# A VH/VL binder on a *Helicobacter* thioesterase: residue by residue

Target, a thioesterase from an unclassified Helicobacter: MEEEQYNFDDINELKIYKKINKELCGEIAEIEPNKAIVKFTPSEKMIIDDSMIIHYGFVFSSASFCAMAAVNKPNSMIIYSEVKFLSPIELGNEVTFKANSLQSDLKKREVLVEGFLYNIKIFDAIFHIVVFEKSMFKIDFKSIT

Starting binder, an antibody VH and VL pair: VH: EVQLVESGGGLVQPKGSLKLSCAASGFKLSVYEMNWVRQAPGKGLEWVARIRSKSSDYVTYYADSVKDRFTISRDDSQSMLYLQMNNLKTEDTAMYYCVREQGLYWGQGTSVTVSS VL: DIQMTQSPASLSASVGETVTITCRASGNILRVLAWFQQKQGKSPQLLVYNARRLIDGVPSRFSGSGSGTQYSLKINSLQPEDFGSYYCQHYYNNPLTFGGGTKLEIK

The predicted pose of the binder on its target:
């Protein structure tokens, strides 16, 4: 009978969002406790018109993935975000999102996410992420403020 | 400060081999795709090879002029990019540049001369 | 493969003049194009990305334009430091081909 394998890389491995669409939401370039880096590569299906600008929803989807990856806890959810789109993103722009969680030992986490293109910050956000002790579907959401 | 420093250039005979190195500092190499670009004396720029980042599974691409002779590789733990050049030809004579992504950062170049 | 045809190959101009360099792609590159400047004996420097966006710190006398297969770099009121070689490059798909270059010389 084999014992459960102990995984020494658990702190540096994505433990949530196992079915994330990497083409739509980007890919993990780095993950550590309270930190994540996501590379987002726009595709032609994301452009809004002949401007080649990427729909802001795709930009946000990758930023929010980066925020959740920085927390990397089961039973987590985003409850609030405040977002600044500092520059439009166009086809051919590979964006590097960097997330840092500020309060690693609290149920409510503040996660700062910055997006960069050619070393220029083009995205800036704060995410509030709640980490529950049990399944989100068993939580009374009225008690969360 | 981001820095890219190429080395390993020199004089080599036709059909010889040479391995170029690029030492990266000031950033985490694993996050970024990297390129080699060359410039023959008195000529324009020619893209040579590309290697994607870890998140894109290190996929590689080559110019037709070097395909099957050159191999781009990387060692992210040592912050090194490489170009293995085999079966060298006189037309491979050029300055070789290490370039991050689409060219915000370039190294100073390393010179390769292929001559009998 | 997409080829870039850059013109003119060389150009003479005086300080204060306005010049335009063009690149034509053999297929639609959807504005996924960069312009580089290379001064004699130096590595290239990125000036413009996505055909029309200036890299931070590039003087506003530089402007990029174009769409589809036709692209231009315009330099208004040339300064002494603007003389050198200029290259376009598409990065829409592989291979990431450069134009042949334009040598901009002082008249």
């Amino acid at each position: 009978m084999e014992e459960e394998q102990y995984n020494f890389d658990d702190i540096n491995e994505l433990k949530i969002y196992k079915k994330i669409n990497k083409e739509l939401c980007g890919e993990i370039a780095e993950i550590e406790p309270n930190k994540a880096i996501v590379k987002f590569t726009p595709s032609e299906k994301m452009i809004i018109d002949d401007s080649m600008i990427i729909h802001y929803g795709f930009v946000f989807s990758s930023a929010s993935f980066c925020a959740m990856a920085a927390v990397n806890k089961p039973n987590s959810m985003i409850i609030y975000s405040e977002v600044k789109f500092l520059s439009p993103i166009e086809l051919g722009n590979e964006v590097t999102f960097k997330a840092n969680s500020l309060q690693s030992d609290l149920k409510k986490r503040e996660v700062l996410v910055e997006g960069f293109l050619y070393n220029i910050k083009i995205f800036d956000a704060i995410f509030h992420i709640v980490v529950f002790e049990k399944s989100m579907f068993k939580i009374d959401f009225k008690s969360i403020t | 400060e981001v820095q890219l420093v190429e080395s390993g250039g020199g004089l080599v005979q036709p059909k010889g081999s040479l391995k170029l190195s690029c030492a990266a500092s000031g950033f985490k190499l694993s996050v970024y795709e990297m390129n080699w670009v060359r410039q023959a004396p008195g000529k324009g720029l020619e893209w040579v090879a590309r290697i994607r980042s870890k998140s894109s599974d290190y996929v590689t691409y080559y110019a037709d002029s070097v395909k099957d002779r050159f191999t781009i590789s990387r060692d992210d733990s040592q912050s090194m990019l490489y170009l293995q050049m085999n079966n060298l030809k006189t037309e491979d004579t050029a300055m070789y540049y290490c370039v991050r992504e689409q060219g915000l950062y370039w190294g100073q170049g390393t010179s390769v001369t292929v001559s009998s | 493969d997409i080829q870039m045809t850059q013109s003119p190959a060389s150009l003479s101009a005086s300080v204060g003049e306005t010049v335009t360099i063009t690149c034509r792609a053999s297929g639609n590159i959807l504005r996924v194009l960069a312009w580089f400047q290379q001064k004699q004996g130096k590595s290239p420097q990125l000036l413009v990305y996505n055909a029309r966006r200036l890299i931070d710190g590039v003087p506003s006398r530089f402007s990029g334009s174009g769409s589809g297969t036709q692209y231009s770099l315009k330099i208004n009121s040339l300064q002494p430091e603007d003389f050198g070689s200029y290259y376009c490059q598409h990065y829409y798909n592989n291979p990431l081909t450069f134009g042949g270059g334009t040598k901009l010389e002082i008249k």

Where does the binder sit? VH lies mainly along target strands holding Glu27, Ala29, Glu30, Glu32, Ile37 and Lys39. VL covers Glu44 and the loops around Met52 and Glu90 to Asn93, and both chains reach Tyr118. The surface is rich in acid, with greasy patches between. Residues are numbered straight along each chain.

Structures and binding effects alike were computed, by a model that scores the interface, and not measured. Each design below is compared with the baseline, the best design so far.

## VH Tyr32→Asp + VL Val32→Phe

What if VH Tyr32, in CDR-H1 and only grazing target Lys39 and Thr96, becomes aspartate while VL Val32, in CDR-L1 against target Leu91 and Gly92, becomes phenylalanine?

Prediction: the design ranks far worse, and the baseline stays. The model finds no reliable placement, so there are no new contacts to read. Losing the tyrosine's aromatic bulk may contribute, but the pair can't be separated.

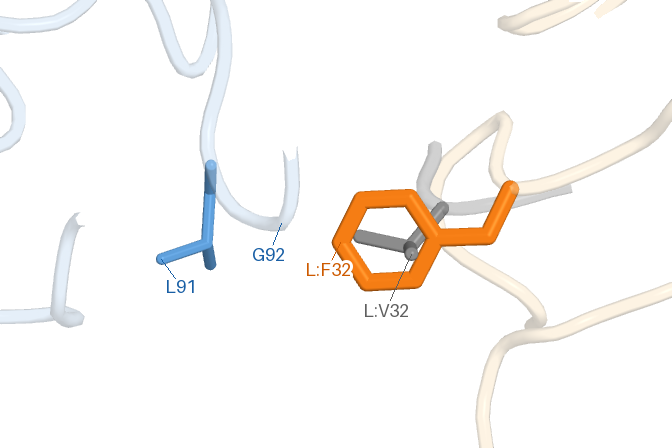
VL Val32→Phe beside target Leu91 and Gly92, with the old side chain gray, the new one orange and target residues blue. The close-ups each come from a single predicted structure, whose polar contacts are dashed; some don't hold up in repeat predictions, and the text doesn't count them.

## VH Arg52→Tyr + VH Tyr105→Thr

VH Arg52, in CDR-H2, skims target Thr41 and Glu94. VH Tyr105, in CDR-H3, packs against target Asn119 and hydrogen-bonds to it. What happens with tyrosine and threonine there?

Prediction: computed binding goes down by a large margin; the baseline is kept. The pose is again unreliable. One plausible cause is that threonine lacks the ring that rested on Asn119.

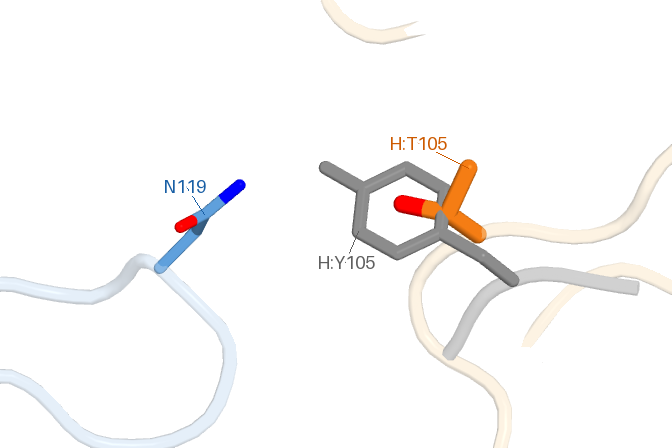
VH Tyr105→Thr near target Asn119.

## VH Leu104→Val + VL Leu30→Tyr

Can two greasy contacts be reshaped? VH Leu104 (CDR-H3) packs on target Tyr118 and Asn119; VL Leu30 (CDR-L1) packs on target Glu44, Met52 and Leu91.

Prediction: the design comes out behind, and the baseline holds. Val104 keeps both neighbors, while Tyr30 loses Glu44. Elsewhere VH Arg52 gains a salt bridge with target Glu94, but VH Glu101 gives up its salt bridge with target Lys39, a loss that may outweigh the gain.

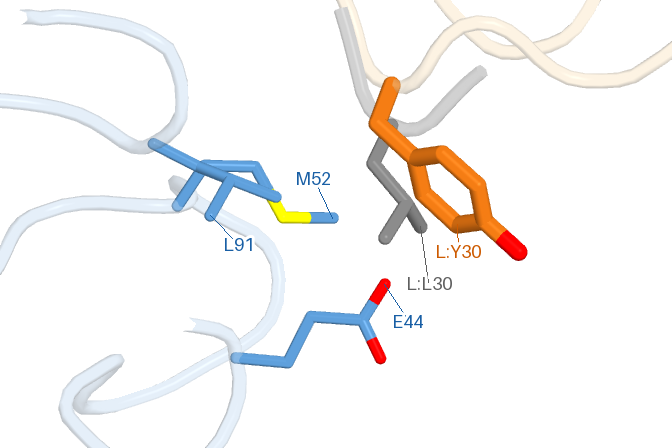
VL Leu30→Tyr with target Glu44, Met52 and Leu91.

## VH Tyr105→Leu + VL Arg52→His

Could leucine serve at VH 105, where tyrosine packs on and hydrogen-bonds to target Asn119? The same design puts histidine at VL 52 in CDR-L2, where arginine forms a salt bridge with target Glu90 and a hydrogen bond to the backbone of target Ser51.

Prediction: strongly disfavored by the calculation, so the baseline remains. No dependable pose emerges. Leucine can't supply the tyrosine's side-chain hydrogen bond, which is a likely part of the drop.

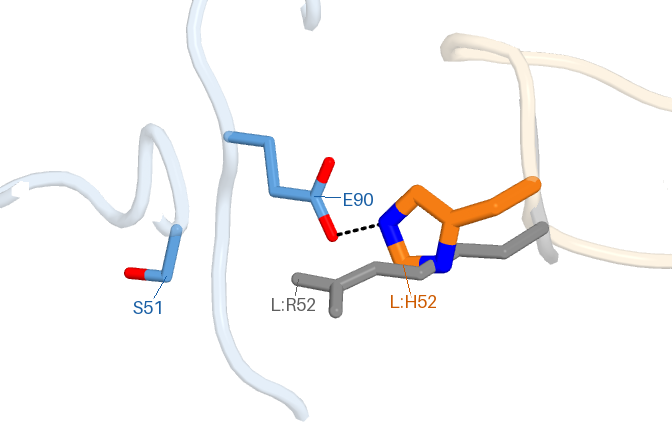
VL Arg52→His with target Ser51 and Glu90.

## VH Glu33→Tyr + VH Leu104→Met

VH Glu33 (CDR-H1) sits near target Glu94, negative beside negative. VH Leu104 packs on target Tyr118 and Asn119. Does tyrosine at 33, with methionine at 104, suit the site?

Prediction: the design is expected to bind worse; the baseline is unchanged. Tyr33 now packs on Glu94, VH Arg50 gains a salt bridge with that same residue, and Met104 keeps only Tyr118. These contacts don't clearly explain the decline.

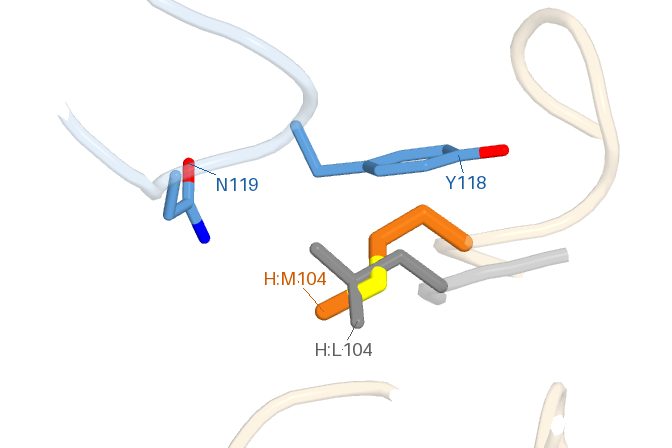
VH Leu104→Met beside target Tyr118 and Asn119.

## VH Tyr32→Val + VL Tyr92→Leu

VH Tyr32 again has only slight contact with target Lys39 and Thr96. VL Tyr92, in CDR-L3, packs on target Glu44 and hydrogen-bonds to it. What do valine and leucine do in their places?

Prediction: this ranks far below the baseline, which stands. The model can't place the complex with confidence. Leucine has no polar group to offer Glu44, so a lost hydrogen bond is a reasonable suspect.

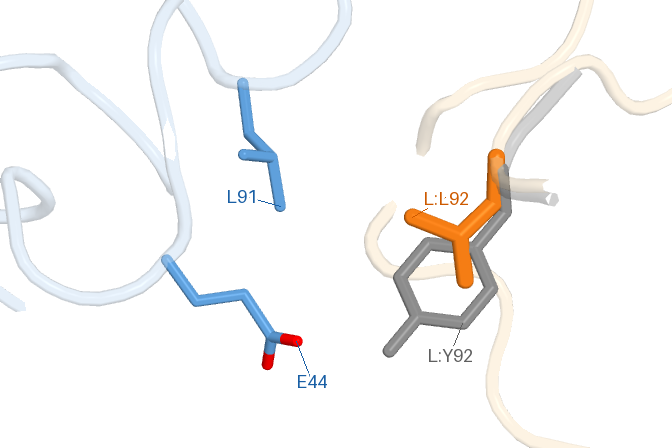
VL Tyr92→Leu with target Glu44 and Leu91.

## VH Ser56→Tyr + VH Gln102→Trp

Is there room for large aromatics at two lightly used positions? VH Ser56 (CDR-H2) lies near target Glu27, and VH Gln102 (CDR-H3) near target Tyr118.

Prediction: computed binding falls sharply, and the baseline is retained. No trustworthy pose is returned. Both side chains grow a great deal, so crowding is possible, though which one matters is unknown.

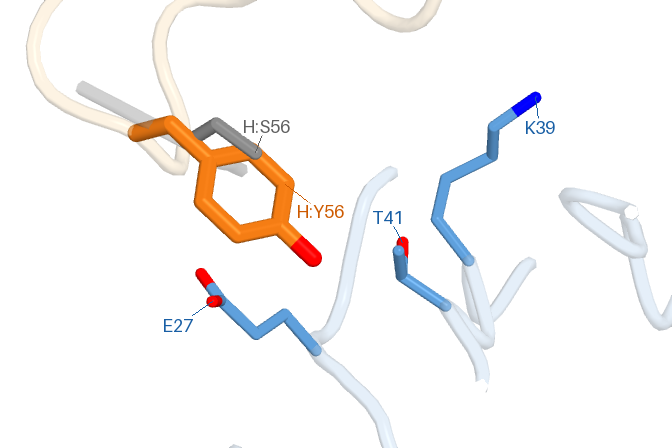
VH Ser56→Tyr, laid onto the earlier design's pose, near target Glu27, Lys39 and Thr41.

## VH Arg52→His + VL Val32→Ser

What if VH Arg52, near target Thr41 and Glu94, becomes histidine, and VL Val32, packed on target Leu91 and Gly92, becomes serine?

Prediction: the design comes out far behind; the baseline carries on. Its pose is unreliable too. Serine is smaller and more polar than valine, a poorer match for Leu91, but the histidine may share the blame.

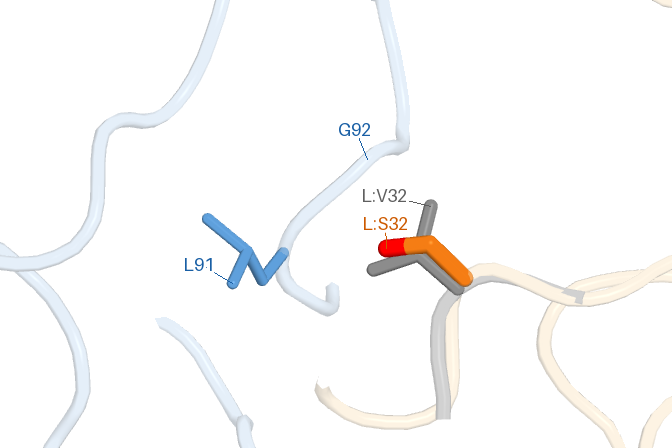
VL Val32→Ser, laid onto the earlier design's pose, by target Leu91 and Gly92.

## VH Val31→Ile + VL Arg52→His

VH Val31 (CDR-H1) packs on target Ala29, Ile37 and Lys39. VL Arg52 bridges to target Glu90 and hydrogen-bonds to the Ser51 backbone. How do isoleucine and histidine fare together?

Prediction: the design ranks better and becomes the new baseline. Ile31 is left with Ala29, while His52 packs on and hydrogen-bonds to Glu90. VL Arg53 gains a hydrogen bond to target Ser87, and VH Lys28 loses its salt bridge with target Glu32. VH Glu33 is no longer close to Glu94, so relief of that repulsion may help.

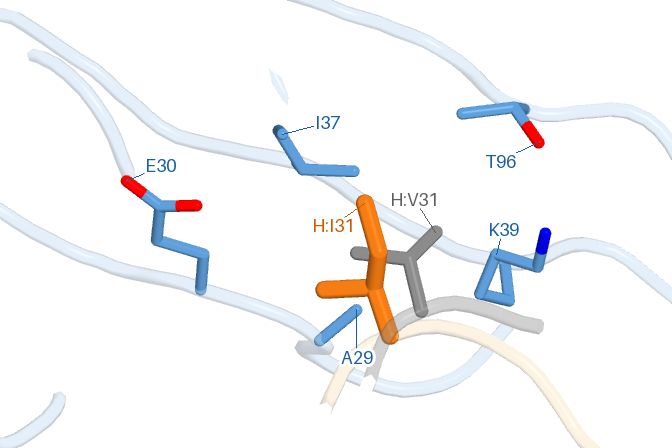
VH Val31→Ile with target Ala29, Glu30, Ile37, Lys39 and Thr96.

## VL Arg31→Met + VL Tyr49→Ile

In the new baseline, VL Arg31 (CDR-L1) packs on target Met52, and VL Tyr49, a framework residue, packs on target Leu117 and Tyr118. Can plain hydrophobic side chains do these jobs?

Prediction: the calculation disfavors the design, and the baseline stays put. Both replacements keep their neighbors, yet VL Val32 loses Gly92 and VH Glu33 is again close to Glu94. Isoleucine's lack of an aromatic ring may also count.

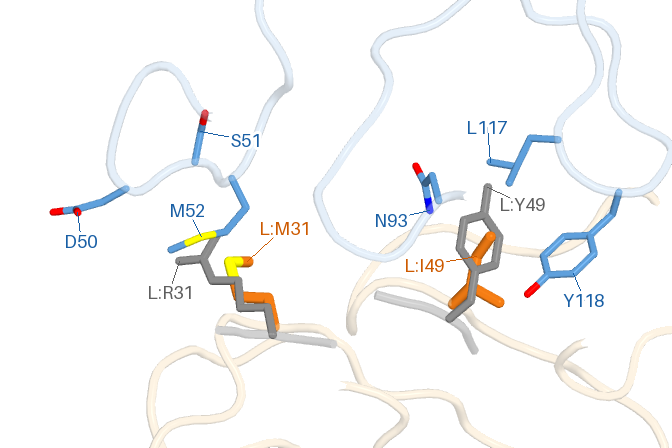
VL Tyr49→Ile and VL Arg31→Met with target Asp50, Ser51, Met52, Asn93, Leu117 and Tyr118.

## VL Tyr49→Met + VL Asn50→Asp

VL Tyr49 packs on target Leu117 and Tyr118. VL Asn50 (CDR-L2) packs on target Glu90 and hydrogen-bonds to Asn93 and the Leu91 backbone. What follows from methionine and aspartate?

Prediction: binding is expected to be far worse, and the baseline doesn't move. No firm pose results. Aspartate would bring negative charge up to Glu90, a probable penalty.

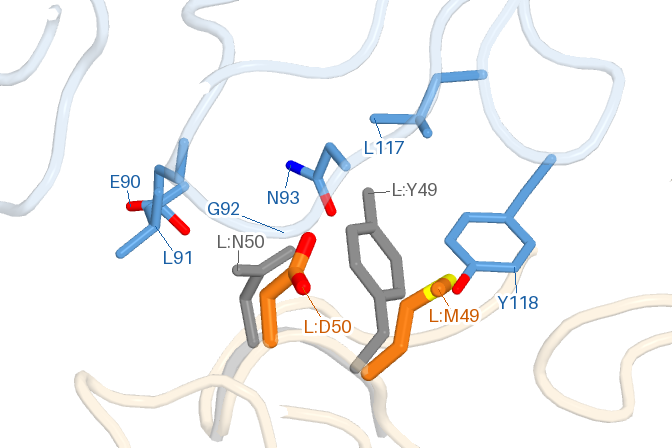
VL Asn50→Asp and VL Tyr49→Met, laid onto the earlier design's pose, with target Glu90, Leu91, Gly92, Asn93, Leu117 and Tyr118.

## VH Tyr105→Phe + VL Leu30→Asp

Does VH Tyr105 need its hydroxyl, which lets it hydrogen-bond to target Asn119? And can VL Leu30, packed on target Glu44, Met52 and Leu91, be aspartate?

Prediction: the design ranks far worse, leaving the baseline in place. The model settles on no clear pose. An acid set among greasy residues and beside Glu44 is likely unwelcome, but the missing hydroxyl can't be ruled out.

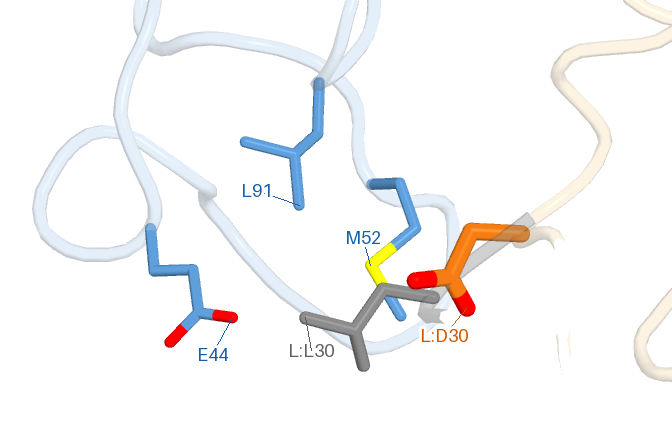
VL Leu30→Asp with target Glu44, Met52 and Leu91.

## VH Gly103→Phe + VL Leu96→Val

Can positions without lasting target contact matter? VH Gly103 (CDR-H3) and VL Leu96 (CDR-L3) are both such residues.

Prediction: computed binding goes up, and this is the new baseline. Neither new side chain touches the target steadily. Instead, VH Gln102 packs on Tyr118 and hydrogen-bonds to the Glu94 backbone, and the backbone of VH Ile31 hydrogen-bonds to Lys39. The effect looks indirect; perhaps replacing flexible glycine steadies the loop.

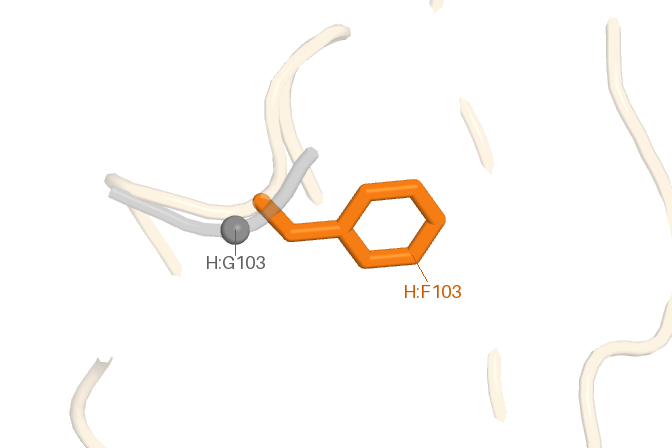
VH Gly103→Phe, with no target residue close enough to be drawn.

## VH Ser30→Arg + VL Asn50→Ser

VH Ser30 (CDR-H1) has no steady target contact. VL Asn50 packs on Glu90 and hydrogen-bonds to Asn93 and the Leu91 backbone. What do arginine and serine change?

Prediction: the design comes out ahead and replaces the baseline. Arg30 packs on and forms a salt bridge with target Glu30, an attraction of opposite charges that probably helps. Ser50 keeps Glu90 and Asn93 but loses the Leu91 backbone. VL Tyr49 and Tyr91 both pick up contact with Asn93, while Gly92 loses its packing.

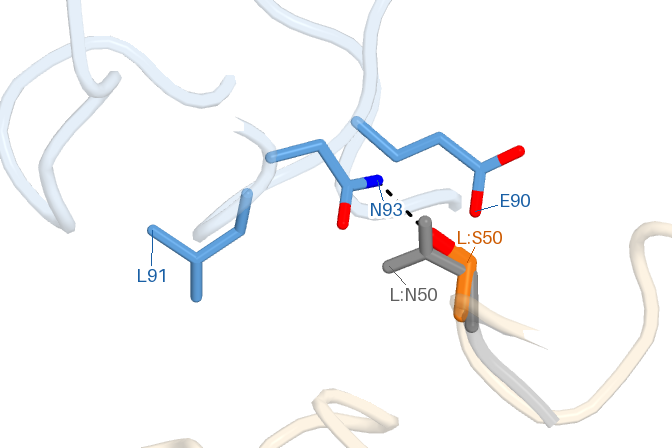
VL Asn50→Ser with target Glu90, Leu91 and Asn93.

## VL Ser50→His + VL Ile55→Tyr

In the updated baseline, VL Ser50 touches Glu90 and hydrogen-bonds to Asn93, and VL Ile55 (CDR-L2) packs on Tyr118. Would larger rings hold on better?

Prediction: the design is predicted to bind far worse, so the baseline remains. His50 packs on Glu90 and Leu91 and hydrogen-bonds to the Leu91 backbone, but drops Asn93. Tyr55 still packs on Tyr118. With so much contact kept, the size of the fall goes largely unexplained.

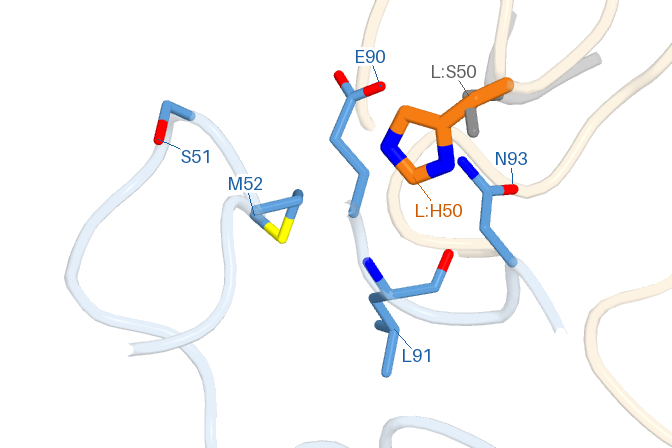
VL Ser50→His with target Ser51, Met52, Glu90, Leu91 and Asn93.

## VL Tyr49→Lys + VL Tyr91→Gly

VL Tyr49 packs on target Asn93, Leu117 and Tyr118, and VL Tyr91 (CDR-L3) hydrogen-bonds to Asn93. What if they become lysine and glycine?

Prediction: the calculation disfavors this heavily, and the baseline is kept. Lys49 holds only Tyr118, and Gly91 has no steady contact. VL Val32 regains Gly92, but the loss of two tyrosine side chains likely costs more.

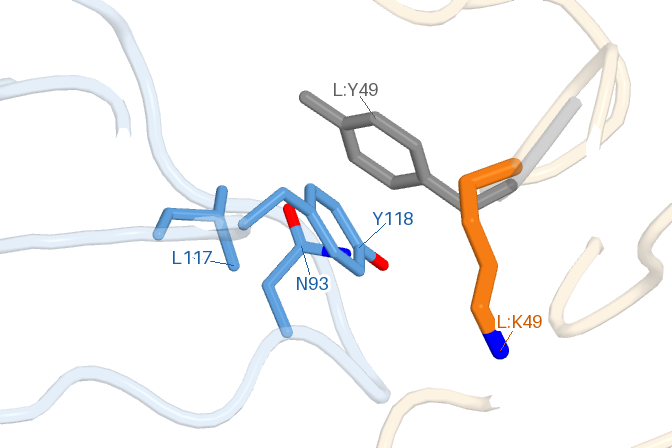
VL Tyr49→Lys with target Asn93, Leu117 and Tyr118.

## The best design

The best design is the one that introduced VH Ser30→Arg and VL Asn50→Ser. It also carries VH Val31→Ile and Gly103→Phe, and VL Arg52→His and Leu96→Val. It ranks far better than the start in the prediction.

Final binder, VH and VL: VH: EVQLVESGGGLVQPKGSLKLSCAASGFKLRIYEMNWVRQAPGKGLEWVARIRSKSSDYVTYYADSVKDRFTISRDDSQSMLYLQMNNLKTEDTAMYYCVREQFLYWGQGTSVTVSS VL: DIQMTQSPASLSASVGETVTITCRASGNILRVLAWFQQKQGKSPQLLVYSAHRLIDGVPSRFSGSGSGTQYSLKINSLQPEDFGSYYCQHYYNNPVTFGGGTKLEIK

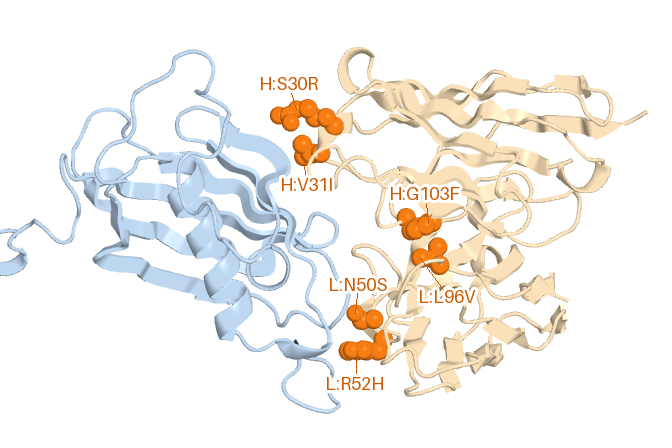
The whole final complex, target pale blue and binder pale orange, with side chains that differ from the start as orange spheres.

## What this target wants from a binder

The predictions favor positive charge facing the acidic strands: VH Lys28 and Arg30 meet Glu30, and Lys28 also reaches Glu32. VH Glu101 is the useful exception, because it pairs with Lys39. On the VL side, Arg53 and His52 both engage Glu90.

They favor keeping tyrosine at VH 105, where threonine, leucine and phenylalanine all appear in designs that fall far behind, and at VL 49, where isoleucine, methionine and lysine all accompany losses. VH Tyr32 and VL Tyr92 also look worth keeping, on thinner evidence. Aliphatic side chains suit VH 31 and 104 and VL 30, 32 and 55, while VL 50 seems to prefer something small and polar.

The predictions advise against acids near Glu44 or Glu90, and against bulky aromatics at VH 56 and 102. Every design changed two residues at once, so these lessons about single positions remain provisional.